# A nanobody against an SH3 domain-containing protein from Ohtaekwangia

The target is an SH3 domain-containing protein from Ohtaekwangia sp., possibly a single domain of the full protein. The binder is a nanobody of 119 residues, numbered sequentially along the chain rather than by an antibody scheme. All structures and outcomes here come from a structure prediction model, and real binding may differ.

Target sequence: MNALDKLFKRGRLDGRDYIKEYLGLKVLSIKSLKSTVYSSPNKQTAVHLNRDTIVVVIGETNKWVKVKYCEGEGWIRKSDLK

Starting design: QVQLVESGGGLVQAGGSLRLSCGASGTHYIFNRMGWYRQASGKQRELVASIIYNGKTDYADSVKGRFTISRDNAKNTVYLQMNSLKPEDTAVYYCKAERLEGDGFRDYWGQGTQVTVSS

The predicted pose of the binder on its target:
């Protein structure tokens, strides 16, 4: 478990504010009830993220966002994020 | 690979102004921190200013009130507005961008742009 995963899992104070304010990272959450994680745009994996899961944005294209989440990273449809 | 491209350096008289730009080309990357460092001849590279994704800034004491850092997140570009320039500001200015990769943060550096302030 890396240092960033520990921060996510611990949820220190308000984990979203800590990550944004102290680390300077862009943070979003899952809007949809369930969102599929993709290994590349349009190539789905077996991983799904539930509504309100906090993710760190590490890349962005027109319709896709690359995110870091607790257990890994992958691409999420932009329409699934808030 | 990410390339940071600086522009806006040059020769200017003391009291003058310059605006530096640094863009990250060809990438979908989101940088959590971008900034400017400078290195004068015979000295170590020092932080001038940095800015995080949400806009919070940090400045070296020697430039506070004279320099302003800003960023355009949509263009992956950071700017340094340098006003009231002094001969002591003469240096090579380097752009730096920091990104979360894997288990940690990775730094990307530009090649530098010369700023020369004549008396």
């Amino acid at each position: 478990m890396n240092a960033l995963d520990k921060l996510f899992k611990r949820g220190r104070l308000d984990g979203r504010d800590y990550i944004k304010e102290y680390l300077g990272l862009k943070v979003l959450s899952i809007k949809s009830l369930k969102s599929t994680v993709y290994s590349s745009p349009n190539k789905q994996t077996a991983v799904h993220l539930n509504r309100d899961t906090i993710v760190v944005v590490i890349g962005e294209t027109n319709k896709w966002v690359k995110v870091k989440y607790c257990e890994g990273e992958g691409w999420i449809r932009k329409s699934d994020l808030k | 690979q990410v390339q940071l491209v600086e522009s806006g350096g040059g020769l200017v008289q003391a009291g003058g102004s310059l605006r530096l730009s640094c863009g990250a080309s060809g990438t979908h990357y989101i940088f959590n921190r971008m900034g400017w460092y400078r290195q004068a001849s015979g000295k170590q590279r020092e932080l001038v200013a940095s800015i995080i994704y949400n806009g919070k800034t940090d400045y070296a004491d020697s430039v506070k009130g004279r320099f302003t850092i800003s960023r355009d997140n949509a263009k992956n570009t950071v700017y340094l507005q340098m006003n009231s320039l002094k001969p002591e500001d003469t240096a090579v200015y380097y752009c730096k961008a920091e990104r979360l990769e894997g288990d940690g943060f990775r730094d990307y550096w530009g090649q530098g742009t010369q700023v020369t302030v004549s008396s």

In the starting design, CDR1 lies along a target strand. Binder H28 rests against target G59 and W75, binder I30 covers target V57, I58 and G59, and their backbones hydrogen-bond to that of the target at E60 and I58, respectively. Binder N32 bonds to the backbone of target L23. In CDR2, I52, Y53 and N54 meet target G24, K26 and E21, in that order. From CDR3, R99 bonds to the backbone of target I58, while L100 and F105 lean on target L25.

Each round makes one edit to the template, the best design so far, and is judged against it.

## Round 1: I30P

With I30P in CDR1, predicted affinity falls. The isoleucine covers target V57 to G59 and shares a backbone hydrogen bond with I58, whereas the proline variant cannot be placed with confidence. Proline lacks an amide hydrogen and restricts the backbone, so it probably pairs poorly with the strand.

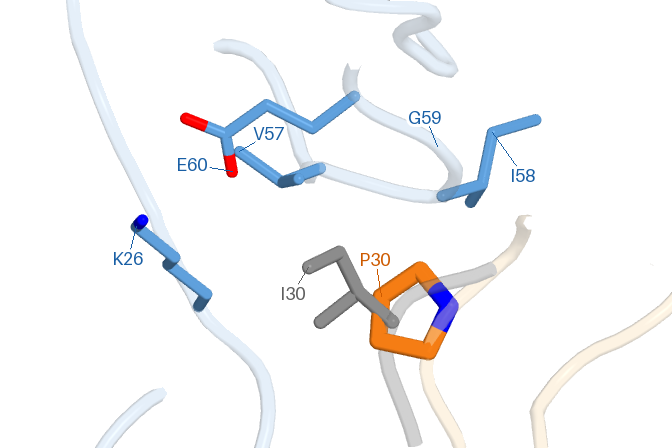
I30P near target V57, I58 and G59, with the old side chain in gray, the new one in orange and target residues in blue. Throughout, dashed lines are the polar contacts of just the one model drawn; the text goes by what most predictions agree on, which may be fewer bonds.

## Round 2: N54L

N54L in CDR2 leaves computed binding about the same. A hydrogen bond to target E21 gives way to nonpolar contact with target K20, and binder I52 now touches E21. The changes may offset each other, and the template keeps N54.

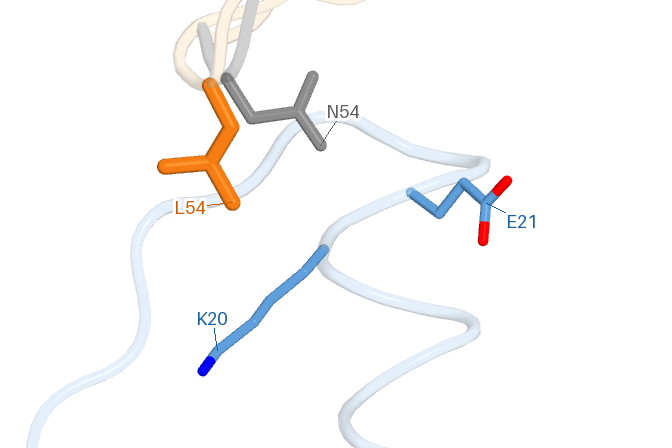
N54L beside target K20 and E21.

## Round 3: L100R

The CDR3 edit L100R is expected to reduce affinity. Leucine sits among target L4, L25, I58 and K68, and with arginine the model finds no reliable arrangement. A positive charge seems ill suited to a largely hydrophobic patch bordered by lysine.

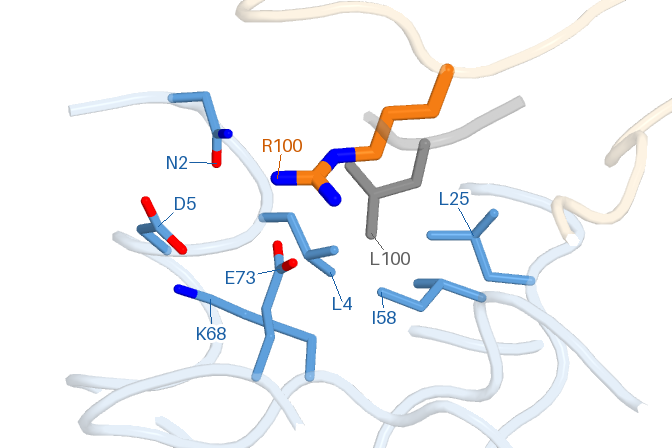
L100R among target residues including L4, L25, I58 and K68.

## Round 4: H28E

Computed binding goes down with H28E in CDR1. Histidine lays its ring against target G59 and W75, but the glutamate variant's position is uncertain. Losing the ring and bringing a negative charge near target E60 could both contribute.

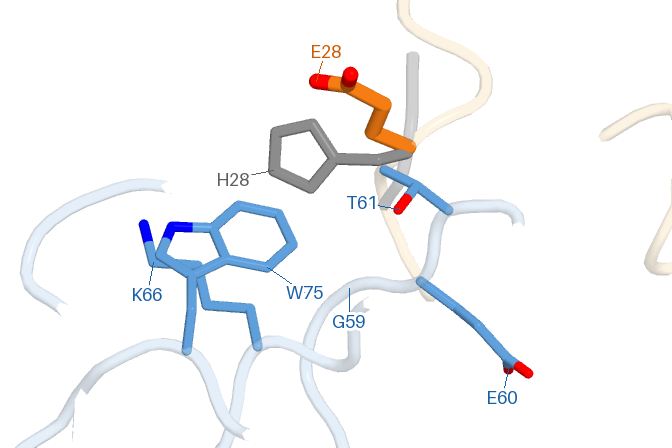
H28E with target G59, E60 and W75.

## Round 5: R99Q

R99Q in CDR3 brings a predicted loss. Arginine hydrogen-bonds to the backbone of target I58. Glutamine can also donate such a bond, but it is shorter and uncharged and may not reach. The modelled complex is too uncertain to confirm this.

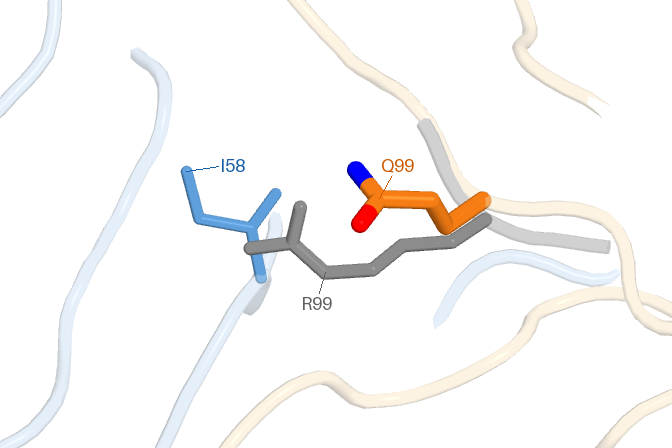
R99Q next to target I58.

## Round 6: F105H

With F105H in CDR3, the nanobody is less likely to bind, by the model. Phenylalanine rests on target L25, and no dependable binding mode emerges for the histidine variant. A smaller, more polar ring is plausibly a poorer partner for leucine.

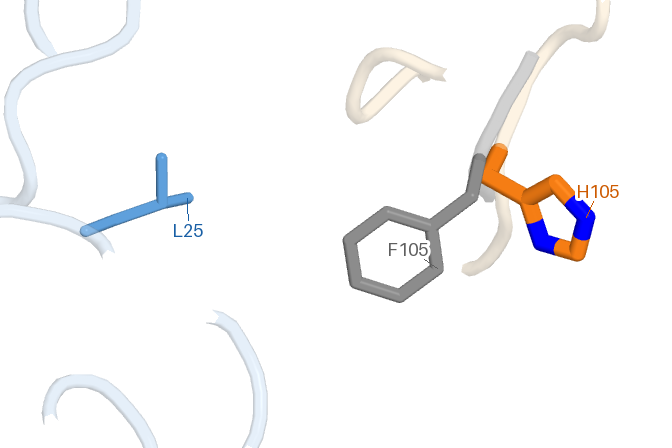
F105H beside target L25.

## Round 7: I30V

Predicted affinity rises with I30V. Valine keeps the backbone bond to target I58 and the contacts from V57 to G59, and also touches E60, while binder L100 loses touch with target K68. Being one carbon smaller may let this hydrophobic, β-branched residue sit more comfortably on the strand. V30 enters the template.

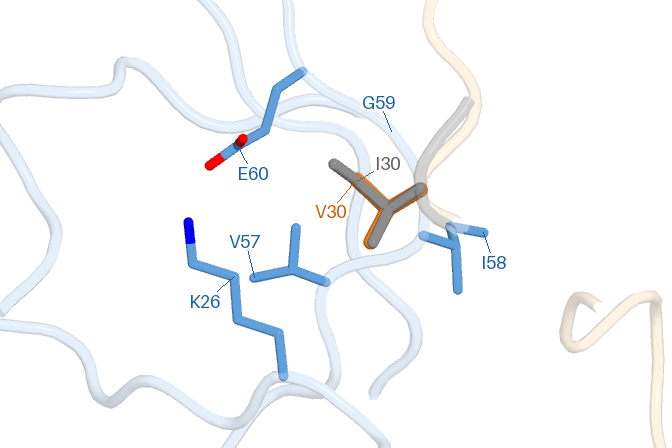
I30V along target V57, I58, G59 and E60.

## Round 8: Y53E

Y53E in CDR2 produces a large predicted loss. In the template, tyrosine both lies against target K26 and hydrogen-bonds to it. Glutamate might seem a natural partner for lysine, yet the model cannot settle on a placement. The ring's contact with the lysine chain probably matters more than an opposite charge.

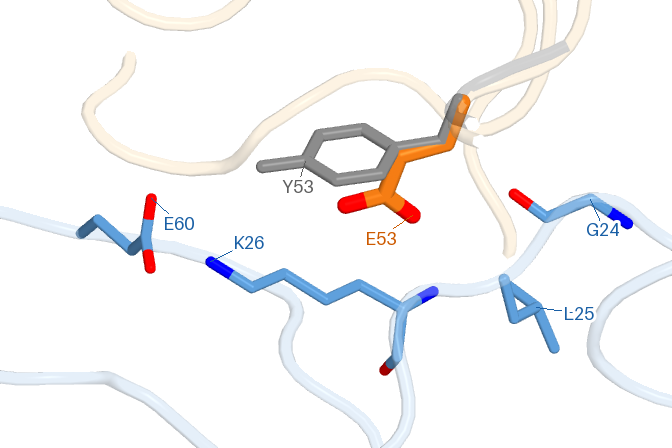
Y53E near target K26, with the variant laid onto the earlier design's pose.

## Round 9: K56R

Predicted affinity is essentially unchanged by K56R in CDR2. Lysine forms a salt bridge with target E21, whereas arginine only grazes it, which suggests that this particular bridge contributes little. The template retains K56.

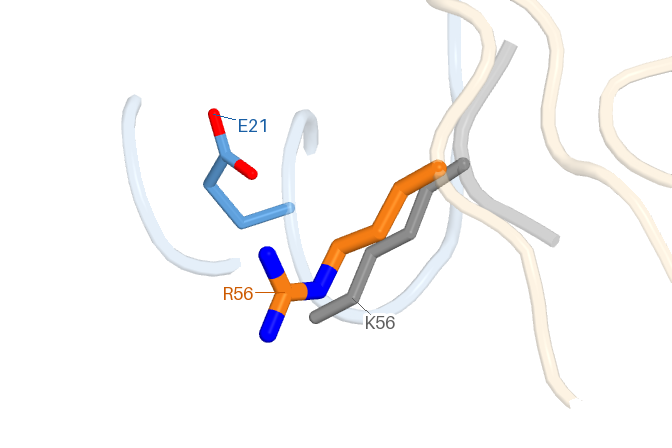
K56R beside target E21.

## Round 10: H28F

H28F is expected to enhance affinity. Phenylalanine preserves the backbone bond to target E60 and the contacts with G59 and W75, and extends over E60, T61 and K66. Binder V30 gives up target G59 and E60, while L100 regains target K68. The larger, less polar ring appears to fill this site better. F28 joins V30 in the template.

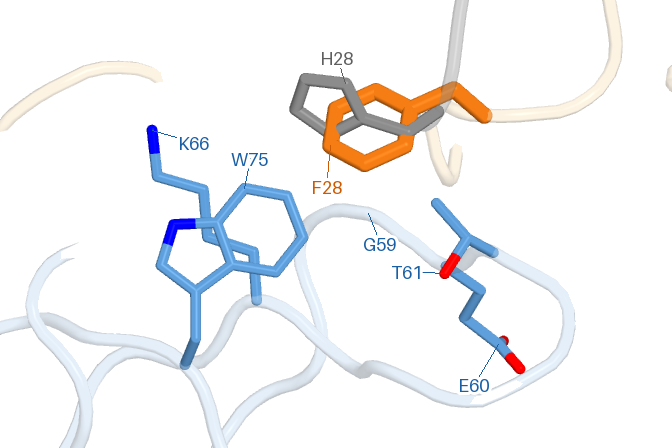
H28F among target G59, E60, T61, K66 and W75.

## Round 11: E98R

Computed binding goes up with E98R in CDR3. The glutamate has no lasting contact with the target, but arginine lies against target E21 and forms a salt bridge with it. The nanobody also shifts. Binder N32 trades its bond to the target L23 backbone for bonds to the backbone and side chain of E21, and binder R33 comes against E21 too. Binder N54 loses its bond to E21, and L100 leaves target K68.

Reversing the charge near an acidic residue is a likely source of the gain, though the rearrangement may share in it. R98 is carried forward with F28 and V30.

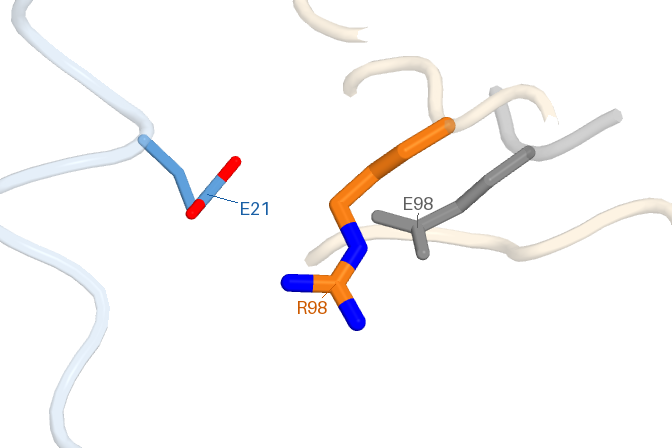
E98R next to target E21.

## Round 12: F28V

Predicted affinity falls sharply with F28V. Valine keeps the backbone bond to target E60, but of the surface under the ring it touches only T61. Binder D103 also loses its backbone bond to target Y22. Hydrophobicity without the ring's reach appears insufficient.

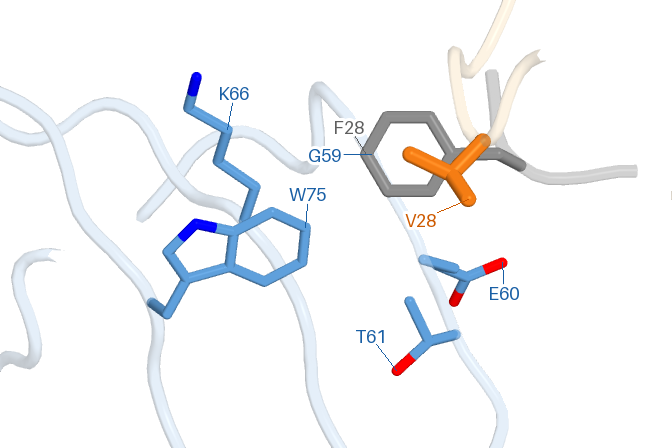
F28V with target G59, E60, T61, K66 and W75.

## Round 13: V30I

V30I, which restores the starting residue, gives a large predicted loss. Isoleucine keeps the backbone bond to target I58 but leaves V57 for G59 and E60. Binder F28 no longer lies against target E60, and D103 loses its bond to target Y22. As in round 7, valine is favored, perhaps because the extra carbon disturbs how the loop sits.

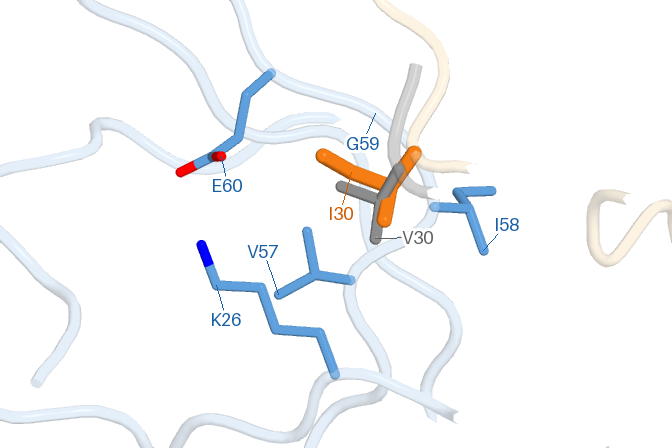
V30I along target V57, I58, G59 and E60.

## Round 14: F28A

Computed binding goes down steeply with F28A. Of the position's contacts, only the backbone bond to target E60 survives. Binder V30 picks up target G59 and E60, but D103 loses its salt bridge with target R10. A methyl group presumably leaves too much of the ring's site empty.

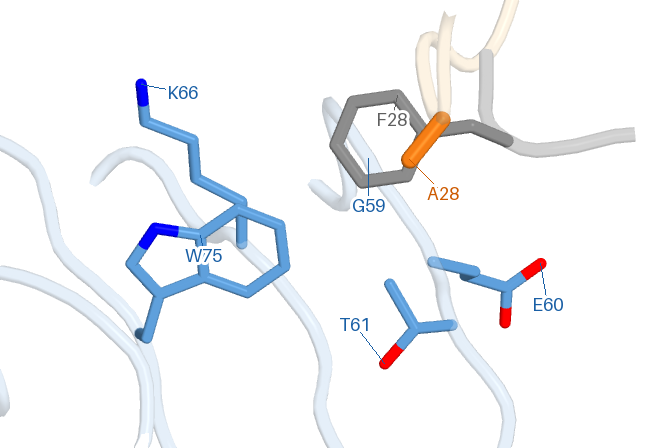
F28A near target G59, E60, T61, K66 and W75.

## Round 15: F28S

F28S is expected to reduce affinity. Like alanine, serine keeps the backbone bond to target E60 and none of the ring's contacts. Binder R99 gains a bond to the target I58 backbone, while D103 loses its bond to target Y22. The contacts do not clearly explain why serine costs less than alanine or valine.

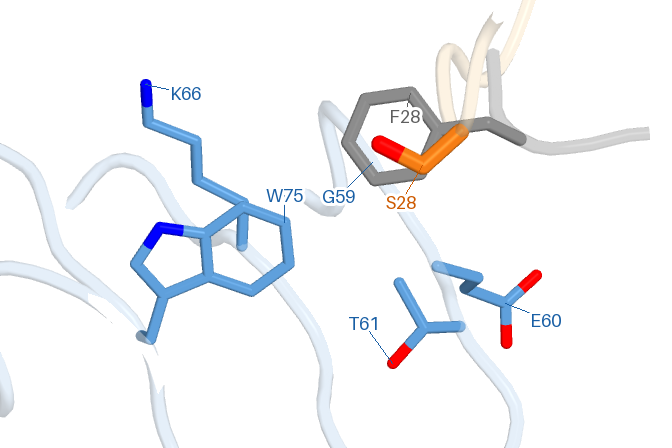
F28S beside target G59, E60, T61, K66 and W75.

## Round 16: V30Y

With V30Y, the design is far less likely to bind, by the model. Tyrosine retains the backbone bond to target I58 and adds hydrogen bonds to K26 and E60, but its side chain no longer covers I58. Binder F28 loses its packing against target E60, and N32 loses target L25 and the E21 backbone. The new bonds apparently cannot pay for the disturbance a bulky ring causes.

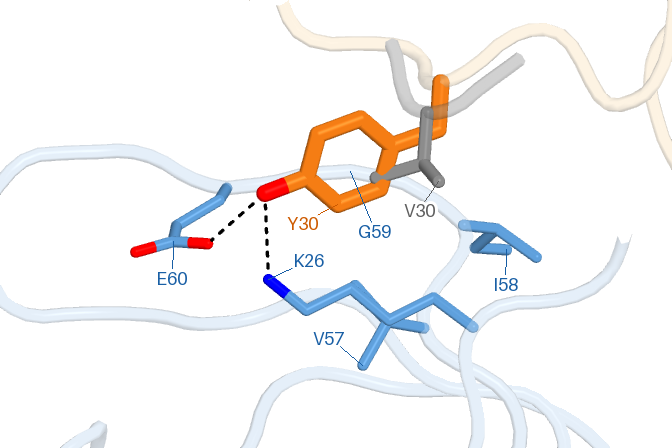
V30Y among target K26, V57, I58 and E60.

## Round 17: F105W

Predicted affinity falls with F105W. In the current template, phenylalanine lies against Y18, E21 and Y22 on a helical part of the target. Tryptophan keeps E21 but exchanges the tyrosines for L25, and binder N32 loses its hydrogen bonds to E21, bonding to the target G24 backbone instead. The wider ring probably does not fit the same niche.

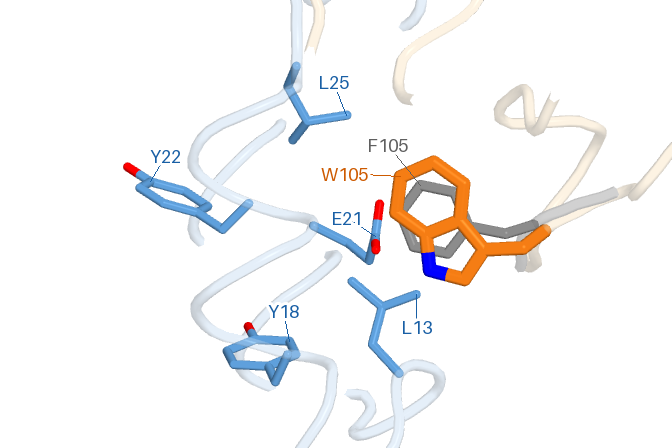
F105W with target Y18, E21, Y22 and L25.

## Round 18: V30T

V30T brings a large predicted loss. Threonine has nearly the shape of valine and makes the same contacts with target V57 and I58. Elsewhere, binder F28 and R98 lose their packing against target E60 and E21, respectively, and D103 loses its bond to target Y22. The local contacts do not explain the drop, though burying a hydroxyl against nonpolar residues may be costly.

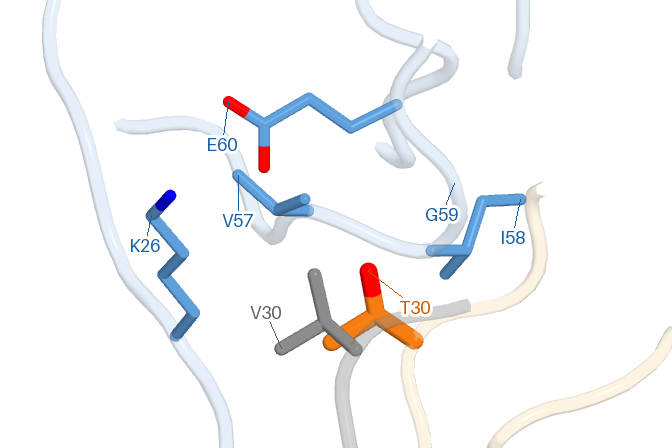
V30T against target V57 and I58.

## Round 19: F28P

F28P is expected to reduce affinity greatly. The backbone bond to target E60 persists, but the aromatic ring's contacts vanish, and binder N32 and D103 lose bonds to target E21 and Y22, respectively. Proline probably covers too little surface, and its rigidity may add to the cost.

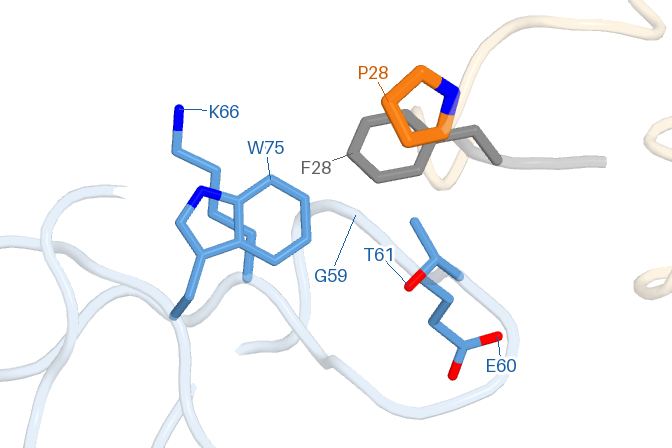
F28P near target G59, E60, T61, K66 and W75.

## The resulting design

The best design is the template from round 11, carrying H28F, I30V and E98R. Its predicted affinity is far above that of the starting design, and the model is moderately confident of its interface.

Final design: QVQLVESGGGLVQAGGSLRLSCGASGTFYVFNRMGWYRQASGKQRELVASIIYNGKTDYADSVKGRFTISRDNAKNTVYLQMNSLKPEDTAVYYCKARRLEGDGFRDYWGQGTQVTVSS

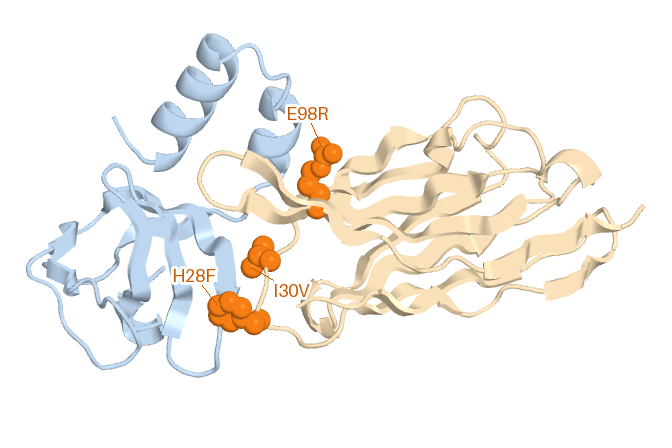
The whole final complex, with the target in pale blue, the binder in pale orange and side chains that differ from the start as orange spheres.

## What this target wants from a binder

The predictions favor a CDR1 that pairs its backbone with target I58 and E60 and fits the strand closely. Binder position 28 does best with phenylalanine, spanning target G59, E60, T61, K66 and W75. Histidine does less well, and small, acidic or proline replacements are disfavored. Position 30 prefers the compact, nonpolar valine over target V57 and I58, while larger side chains, threonine and proline all lower computed binding.

Around target E21, the model favors arginine over glutamate at binder position 98, alongside N32 and R33. The edits at 54 and 56, tried before the nanobody shifted, make little difference.

Elsewhere, the predictions favor keeping binder Y53 against target K26, R99 rather than glutamine, and the hydrophobic L100 on target L25 and I58. Phenylalanine at 105, finally lying against target Y18 and Y22, does better than histidine or tryptophan. Binder D103, never edited, forms salt bridges with target R10 and K68. Above all, the predictions argue against trading a well-fitting ring or nonpolar side chain for a charge or extra hydrogen bonds.